Biochemist: How does a nanobody grip a largely helical surface where charged side chains sit among greasy ones? It has to cover the nonpolar parts without stranding the charges.

The target is a bacterial stress protein: MVEHLVILKFKPGTTSEQLETFLESAWGLRDKIEGIVDLSAGANYTERSQGFTHGVCVRFTDKAALDHYLPHPAHVEVVENCIKPIVDDIIVIDYEF

The starting nanobody is: QVQLVESGGGLVQAGDSLRLSCAASGLTFSDYIMGWFRQAPGREREFVASIFGGVGYIYGTDSVKGRFAISRDNAKNTMYLQMNSLKPEDTAVYYCAAVSRYKLSFSDGYWGQGTQVTVSS

Here is the predicted structure of the unmutated complex.
């Protein structure tokens, strides 16, 4: 299996509505893309995040499933329409288990 | 230095086919998600197609999905967009783009200069 871990920092002035749209769109990917074992997304509730406020975790069946996810139209739409307009910084870690 | 160069655009009539090419230098396709975008005058740029490894996707209405196909030729380091049964609404500047698999967005990647496709009725 592959874990795809994403943490996000957003631009000053990002609205609650924009964040809710991002979270809803990220959660919606679970049902649109094959090879996702599980998905979660949420707001950080702790203080050790260095300004990163949100996380997305996607579990895939294997590396090939992650490779299919990256160019997938549903994922590209979420990135271009919901994340890119408001994102300031992002950190991604992928690992096998 | 990465460069992307589109070719194959032009003026055609409704019902014609075109194959657009995107020749890449300075990158290895296996490390990049490749894509096609288009922008009609007065419209927002729209995503058309993507390919990573041997897996390609066409985005849009059922009409577009039934008419367009994306492919690549590893020997030529070139990506293609096959556009069949062209319609006037397909008129746009077509851009190829490349983003490394560890970046977020095509906006953070490399872009070609675009090739004009004009479909007359």
């Amino acid at each position: 299996m592959v874990e795809h871990l994403v943490i996000l920092k957003f631009k000053p002035g990002t609205t609650s509505e924009q964040l809710e749209t991002f979270l809803e769109s990220a959660w919606g990917l679970r049902d649109k893309i094959e090879g996702i074992v599980d998905l979660s997304a949420g707001a950080n509730y702790t203080e050790r995040s260095q300004g990163f406020t949100h996380g997305v975790c996607v579990r895939f069946t294997d590396k090939a499933a992650l490779d299919h996810y990256l160019p997938h139209p549903a994922h590209v739409e979420v990135v271009e329409n919901c994340i890119k307009p408001i994102v300031d910084d992002i950190i991604v870690i992928d690992y096998e288990f | 230095q990465v460069q992307l160069v589109e070719s194959g655009g032009g003026l055609v009539q409704a019902g014609d086919s075109l194959r657009l090419s995107c020749a890449a230098s300075g990158l290895t396709f296996s490390d990049y998600i490749m894509g096609w975008f288009r922008q009609a005058p007065g419209r927002e740029r729209e995503f058309v197609a993507s390919i990573f490894g041997g897996v390609g996707y066409i985005y849009g209405t059922d009409s577009v999905k039934g008419r367009f196909a994306i492919s690549r030729d590893n020997a030529k380091n070139t990506m293609y967009l096959q556009m069949n049964s062209l319609k006037p609404e397909d008129t746009a500047v077509y851009y190829c783009a490349a983003v490394s698999r560890y970046k977020l967005s095509f906006s953070d990647g490399y872009w070609g200069q675009g090739t004009q496709v004009t479909v007359s009725s």

Structural biologist: Nothing here is measured in a lab; every structure and effect comes from computational prediction. Numbering runs sequentially along each chain, not by an antibody scheme. The starting nanobody has no reliable pose on the target.

Biochemist: What does Tyr57→His/Ser105→His do, in the nanobody's CDR2 and CDR3?

Structural biologist: It is predicted to be harmful. Neither version docks convincingly, so contacts cannot say why.

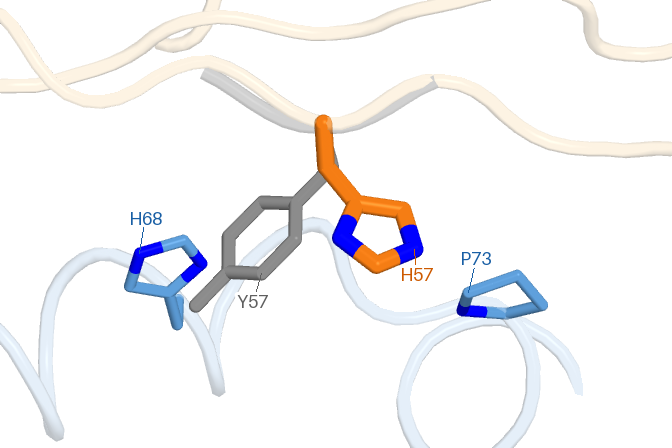
Tyr57→His near target His68 and Pro73, with the old binder overlaid on the new pose, the old side chain gray, the new orange and target residues blue. Here and below, any dashes link polar atoms that lie close in one sampled model; a bond that most other predictions lack is treated as absent in the text.

Biochemist: And Phe52→Arg, in CDR2?

Structural biologist: This is a poorer predicted binder than the start. An aromatic ring gives way to a positive charge, and the placement stays uncertain.

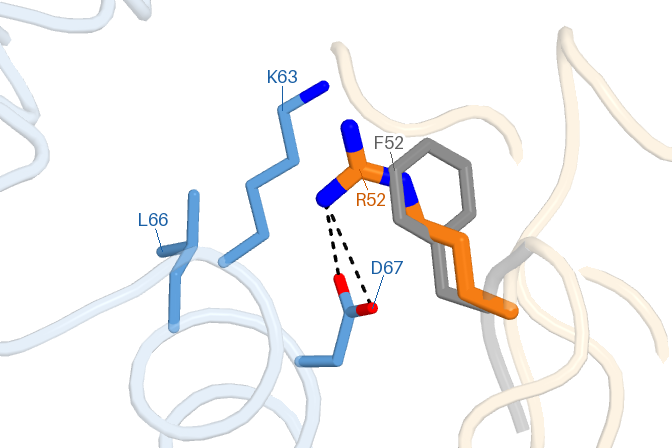
Phe52→Arg near target Lys63, Leu66 and Asp67, with the old binder overlaid on the new pose.

Biochemist: Val55→Thr/Ser107→Tyr, in CDR2 and CDR3?

Structural biologist: The pair is expected to reduce affinity. There is still no dependable interface to interpret, and the start remains the best design so far.

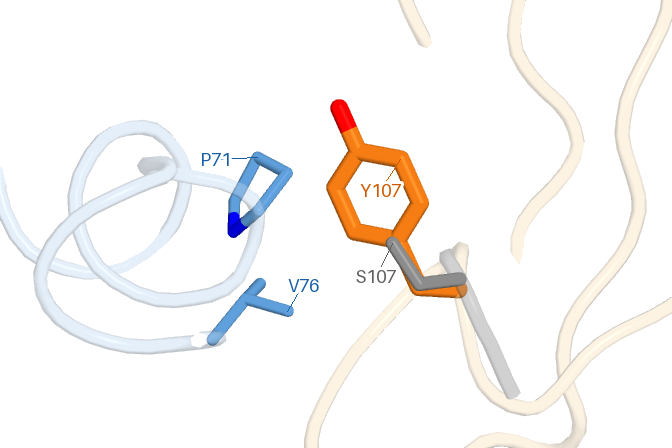
Ser107→Tyr near target Pro71 and Val76, with the old binder overlaid on the new pose.

Biochemist: What about Tyr59→Asn, in CDR2?

Structural biologist: It is predicted to strengthen binding greatly. A defined pose appears, with Asn59 resting on target Pro73 and hydrogen-bonding to Glu77. The compact amide may let the loop settle more easily than a bulky ring does. This mutation carries forward.

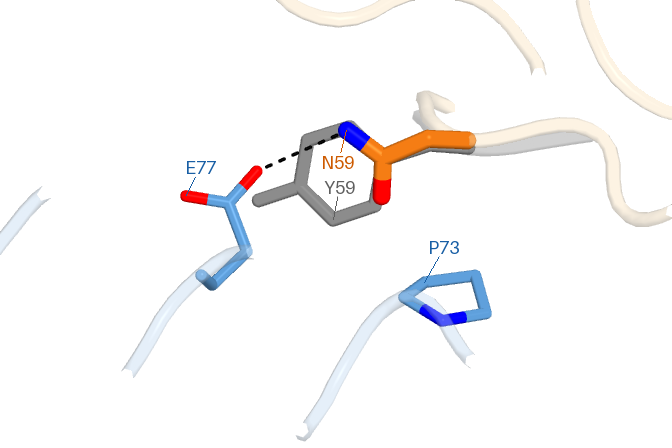
Tyr59→Asn with target Pro73 and Glu77.

Biochemist: On that background, Ile58→Tyr/Phe106→Met?

Structural biologist: This is a much poorer predicted binder. Ile58 in CDR2 only grazes target Pro73, while Phe106 in CDR3 lies against Val76 and makes a backbone hydrogen bond to Glu80. With both replaced, the pose becomes unreliable, and either could be responsible.

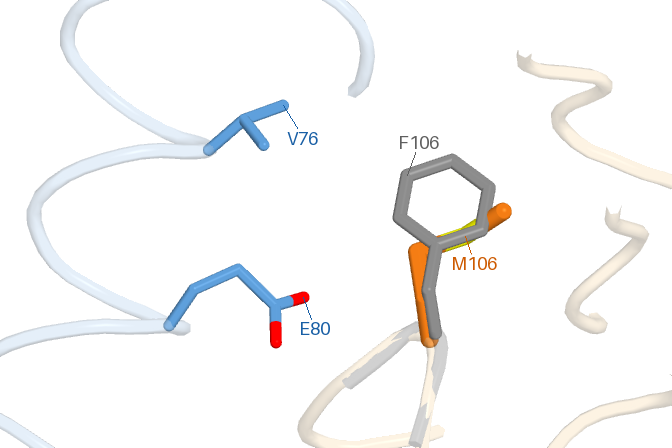
Phe106→Met near target Val76 and Glu80, with the variant overlaid on the earlier pose.

Biochemist: Leu104→Phe, in CDR3?

Structural biologist: That is predicted to be helpful. The leucine contacts target Val79, Ile83, Val87 and Ile90. Phenylalanine keeps these and adds Lys84, probably covering this greasy patch more fully. Nanobody Ser107 also gains a hydrogen bond to target Glu80. Phe104 joins Asn59 in the best design so far.

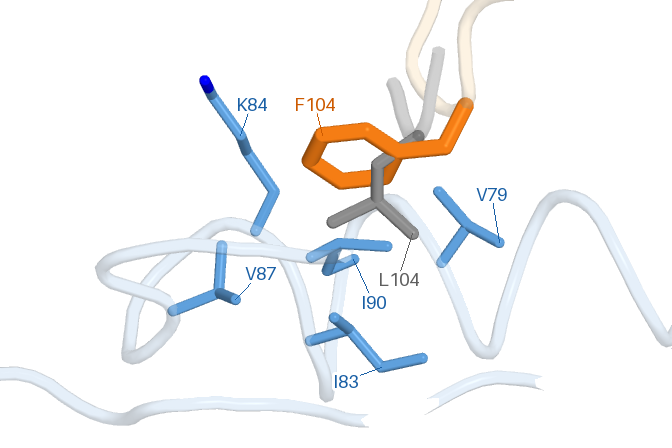
Leu104→Phe with target Val79, Ile83, Lys84, Val87 and Ile90.

Biochemist: Next, Ser50→Tyr/Ser105→Glu?

Structural biologist: They are predicted to weaken binding sharply. Ser50 in CDR2 hydrogen-bonds to the backbone of target Pro71, and Ser105 in CDR3 to Glu80. The variant has no trustworthy pose. Tyrosine may crowd the proline, or the new carboxylate may repel Glu80.

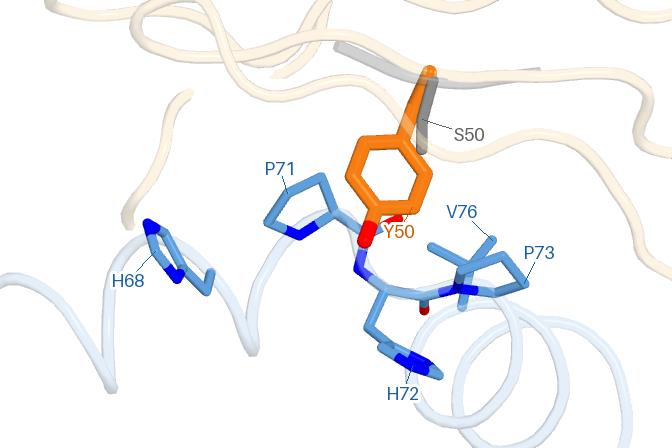
Ser50→Tyr near target His68, Pro71, His72, Pro73 and Val76, with the variant overlaid on the earlier pose.

Biochemist: How does Phe52→Tyr/Asn59→Tyr fare?

Structural biologist: Expected affinity falls a long way. Yet Tyr52 keeps phenylalanine's contacts with target Asp67 and Pro71, and Tyr59 still touches Pro73 and hydrogen-bonds to Glu77. The contacts don't explain the loss, though the pair does undo the earlier mutation at 59.

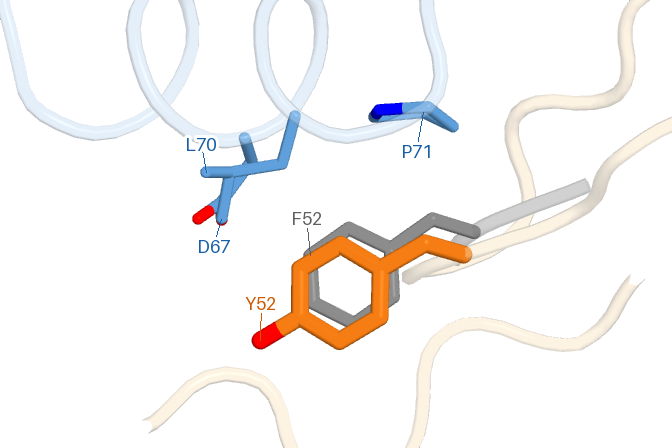
Phe52→Tyr with target Asp67, Leu70 and Pro71.

Biochemist: And Phe52→Asn alone?

Structural biologist: It is predicted to be very harmful. The ring that leans on target Asp67 and Pro71 is gone, and the docking becomes doubtful. A small polar amide probably cannot replace that broad nonpolar face.

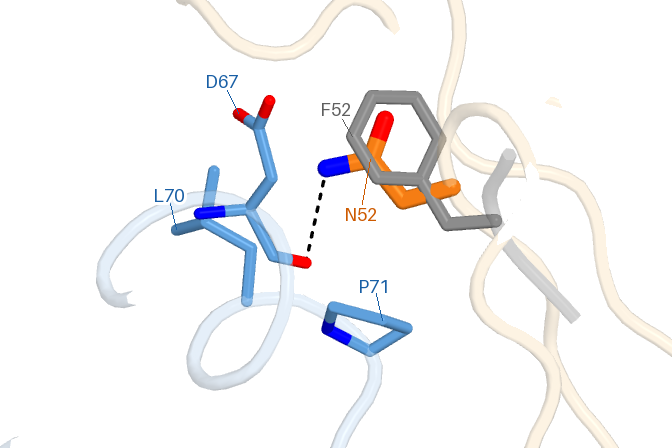
Phe52→Asn with target Asp67, Leu70 and Pro71.

Biochemist: Ser107→Tyr by itself?

Structural biologist: That is predicted to be harmless, but no gain. Serine hydrogen-bonds to target Glu80 and touches Lys84, whereas tyrosine simply lies against Glu80. The ring's packing may offset the lost bond. Serine stays.

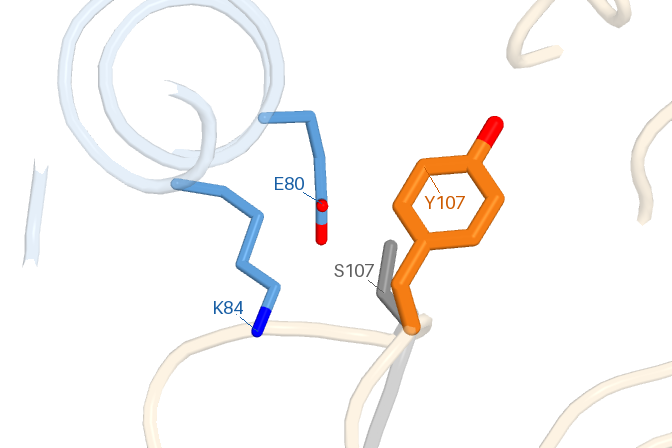
Ser107→Tyr with target Glu80 and Lys84.

Biochemist: What of Ile33→Pro, in CDR1?

Structural biologist: It makes a far poorer predicted binder. Isoleucine nestles against target Leu70 and Pro71, and with proline no clear pose remains. Proline has less reach and no backbone NH, so it may disturb both the packing and the local fold.

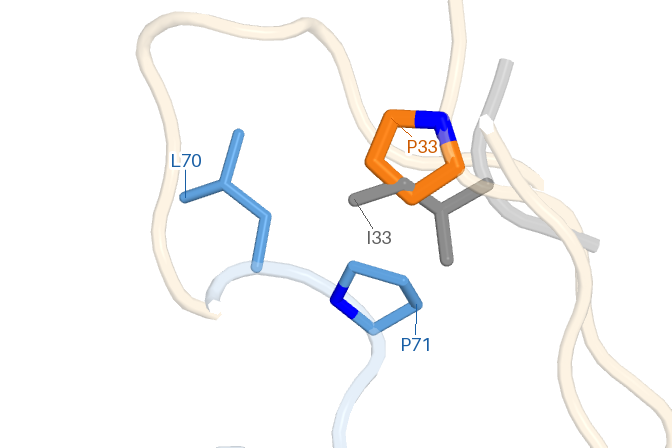
Ile33→Pro with target Leu70 and Pro71.

Biochemist: Ser100→Leu/Ser105→Val, both in CDR3?

Structural biologist: Together they are expected to enhance affinity greatly. Position 100 makes no lasting target contact either way. Val105 gives up serine's hydrogen bond to target Glu80, keeps Lys84 and adds Val79. Nanobody Tyr102 and Phe104 now reach target Leu70, and Phe104 trades Ile90 for His75, while nanobody Ser50 loses its packing against target Pro71. The loop may sit better on the nonpolar surface, but neither mutation can be credited alone. Both carry forward.

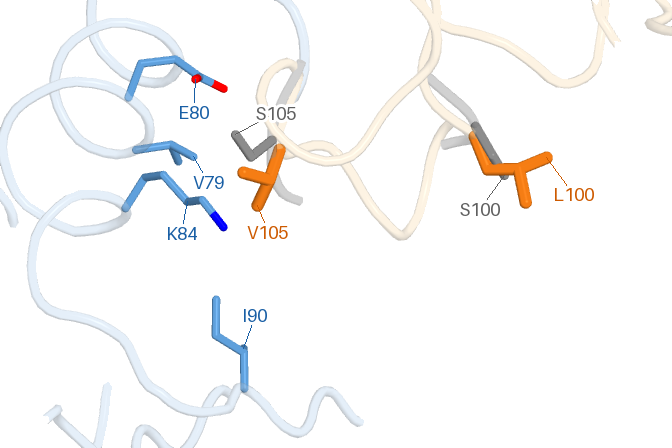
Ser100→Leu/Ser105→Val with target Val79, Glu80, Lys84 and Ile90.

Biochemist: Then Ile33→Leu/Arg101→Asn?

Structural biologist: Predicted binding weakens markedly. Leu33 keeps target Leu70 and Pro71, but Arg101 in CDR3 loses its salt bridge to target Asp67, and asparagine merely brushes Leu70. Nanobody Tyr102 also leaves that leucine. The missing charge pair is a plausible cause, though the mutation at 33 may contribute.

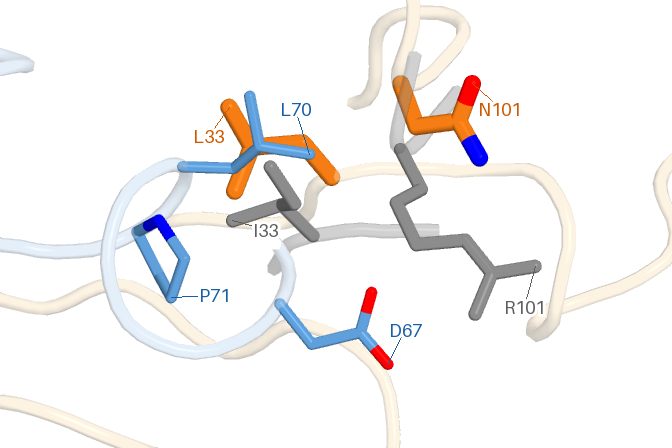
Ile33→Leu/Arg101→Asn with target Asp67, Leu70 and Pro71.

Biochemist: Phe106→Leu?

Structural biologist: This one is predicted to be strongly harmful. The backbone bond to target Glu80 survives, but the contact with Val76 does not. Some contacts form elsewhere, while nanobody Ile33, Asn59 and Tyr102 lose their packing on target Pro71, Pro73 and Leu70, respectively. The ring seems to brace the wider interface.

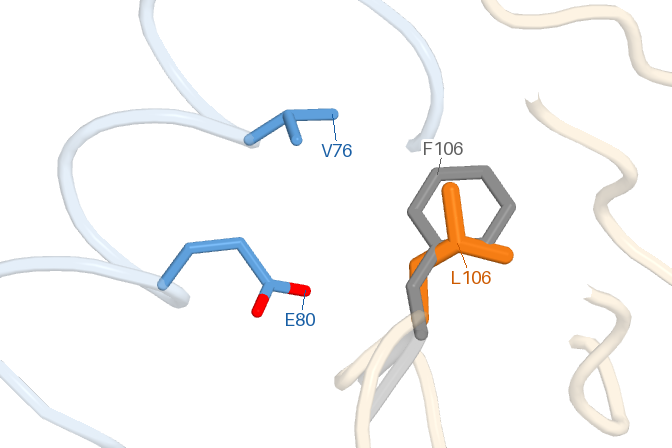
Phe106→Leu with target Val76 and Glu80.

Biochemist: Lys103→Arg, in the same loop?

Structural biologist: It is predicted to be neutral. Both side chains are positive, and neither engages the target consistently. Lysine stays.

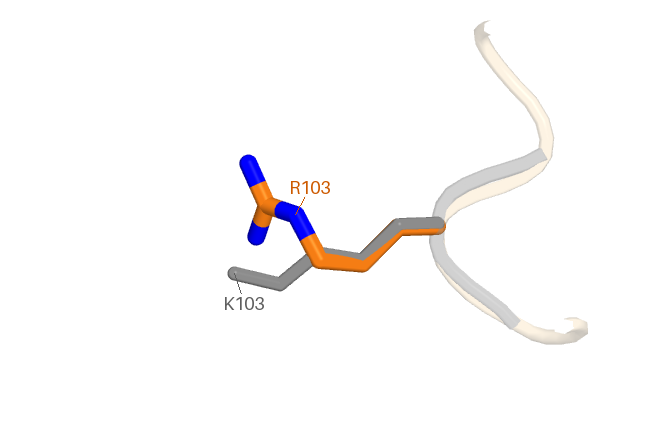
Lys103→Arg, with no target residue close enough to draw.

Biochemist: And Val105→Phe?

Structural biologist: It is expected to reduce affinity. The ring adds target Ile83, Val87 and Ile90 to valine's Val79 and Lys84. However, neighboring nanobody Phe104 loses target Val79 and picks up His4. The two rings may compete for the same patch.

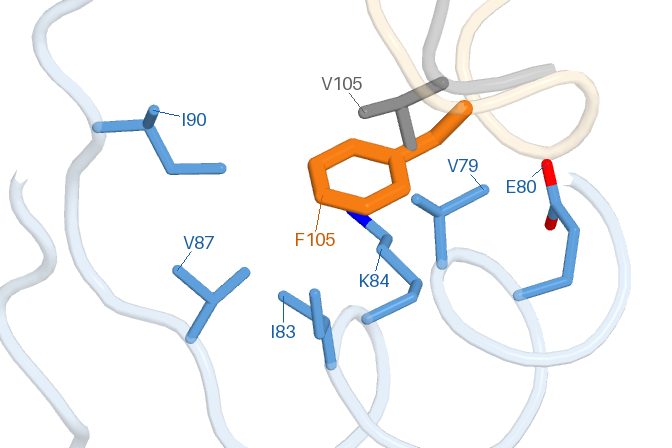
Val105→Phe with target Val79, Glu80, Ile83, Lys84, Val87 and Ile90.

Biochemist: What happens with Tyr57→Ile?

Structural biologist: Binding is predicted to weaken severely. Tyrosine spreads over target Pro71, His72 and Pro73 and hydrogen-bonds to the backbone of His68. Isoleucine has neither the flat ring nor the hydroxyl, which may be why no credible pose remains.

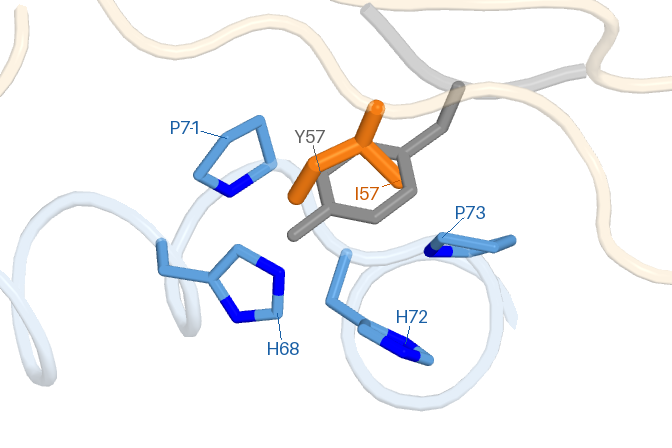
Tyr57→Ile with target His68, Pro71, His72 and Pro73.

Biochemist: Which design comes out best overall?

Structural biologist: The one carrying Tyr59→Asn/Ser100→Leu/Leu104→Phe/Ser105→Val. It is a far better predicted binder than the start, with a confidently modelled interface.

Its sequence is: QVQLVESGGGLVQAGDSLRLSCAASGLTFSDYIMGWFRQAPGREREFVASIFGGVGYINGTDSVKGRFAISRDNAKNTMYLQMNSLKPEDTAVYYCAAVLRYKFVFSDGYWGQGTQVTVSS

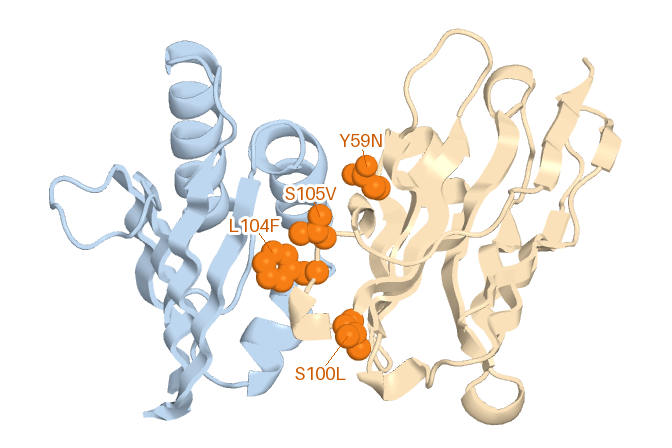
The final complex, with the target pale blue, the nanobody pale orange and side chains that differ from the start as orange spheres.

Biochemist: So what does this target want?

Structural biologist: The predictions favor close nonpolar packing with polar partners alongside. Around target Leu70 to Pro73, that means nanobody Ile33, aromatic Phe52 and Tyr57, and compact Asn59, which hydrogen-bonds to target Glu77. Further along, they favor nanobody Phe106 on target Val76, and Phe104 with the smaller Val105 over target Val79, the valine supported only together with Leu100. The modelled salt bridges, nanobody Arg101 to target Asp67 and nanobody Asp108 to target Lys84, look worth keeping, although neither is tested alone.

Nanobody positions 103 and 107 tolerate the replacements tried. The predictions argue against proline at 33, giving up the rings at 52, 57 or 106, and putting a second bulky ring beside Phe104.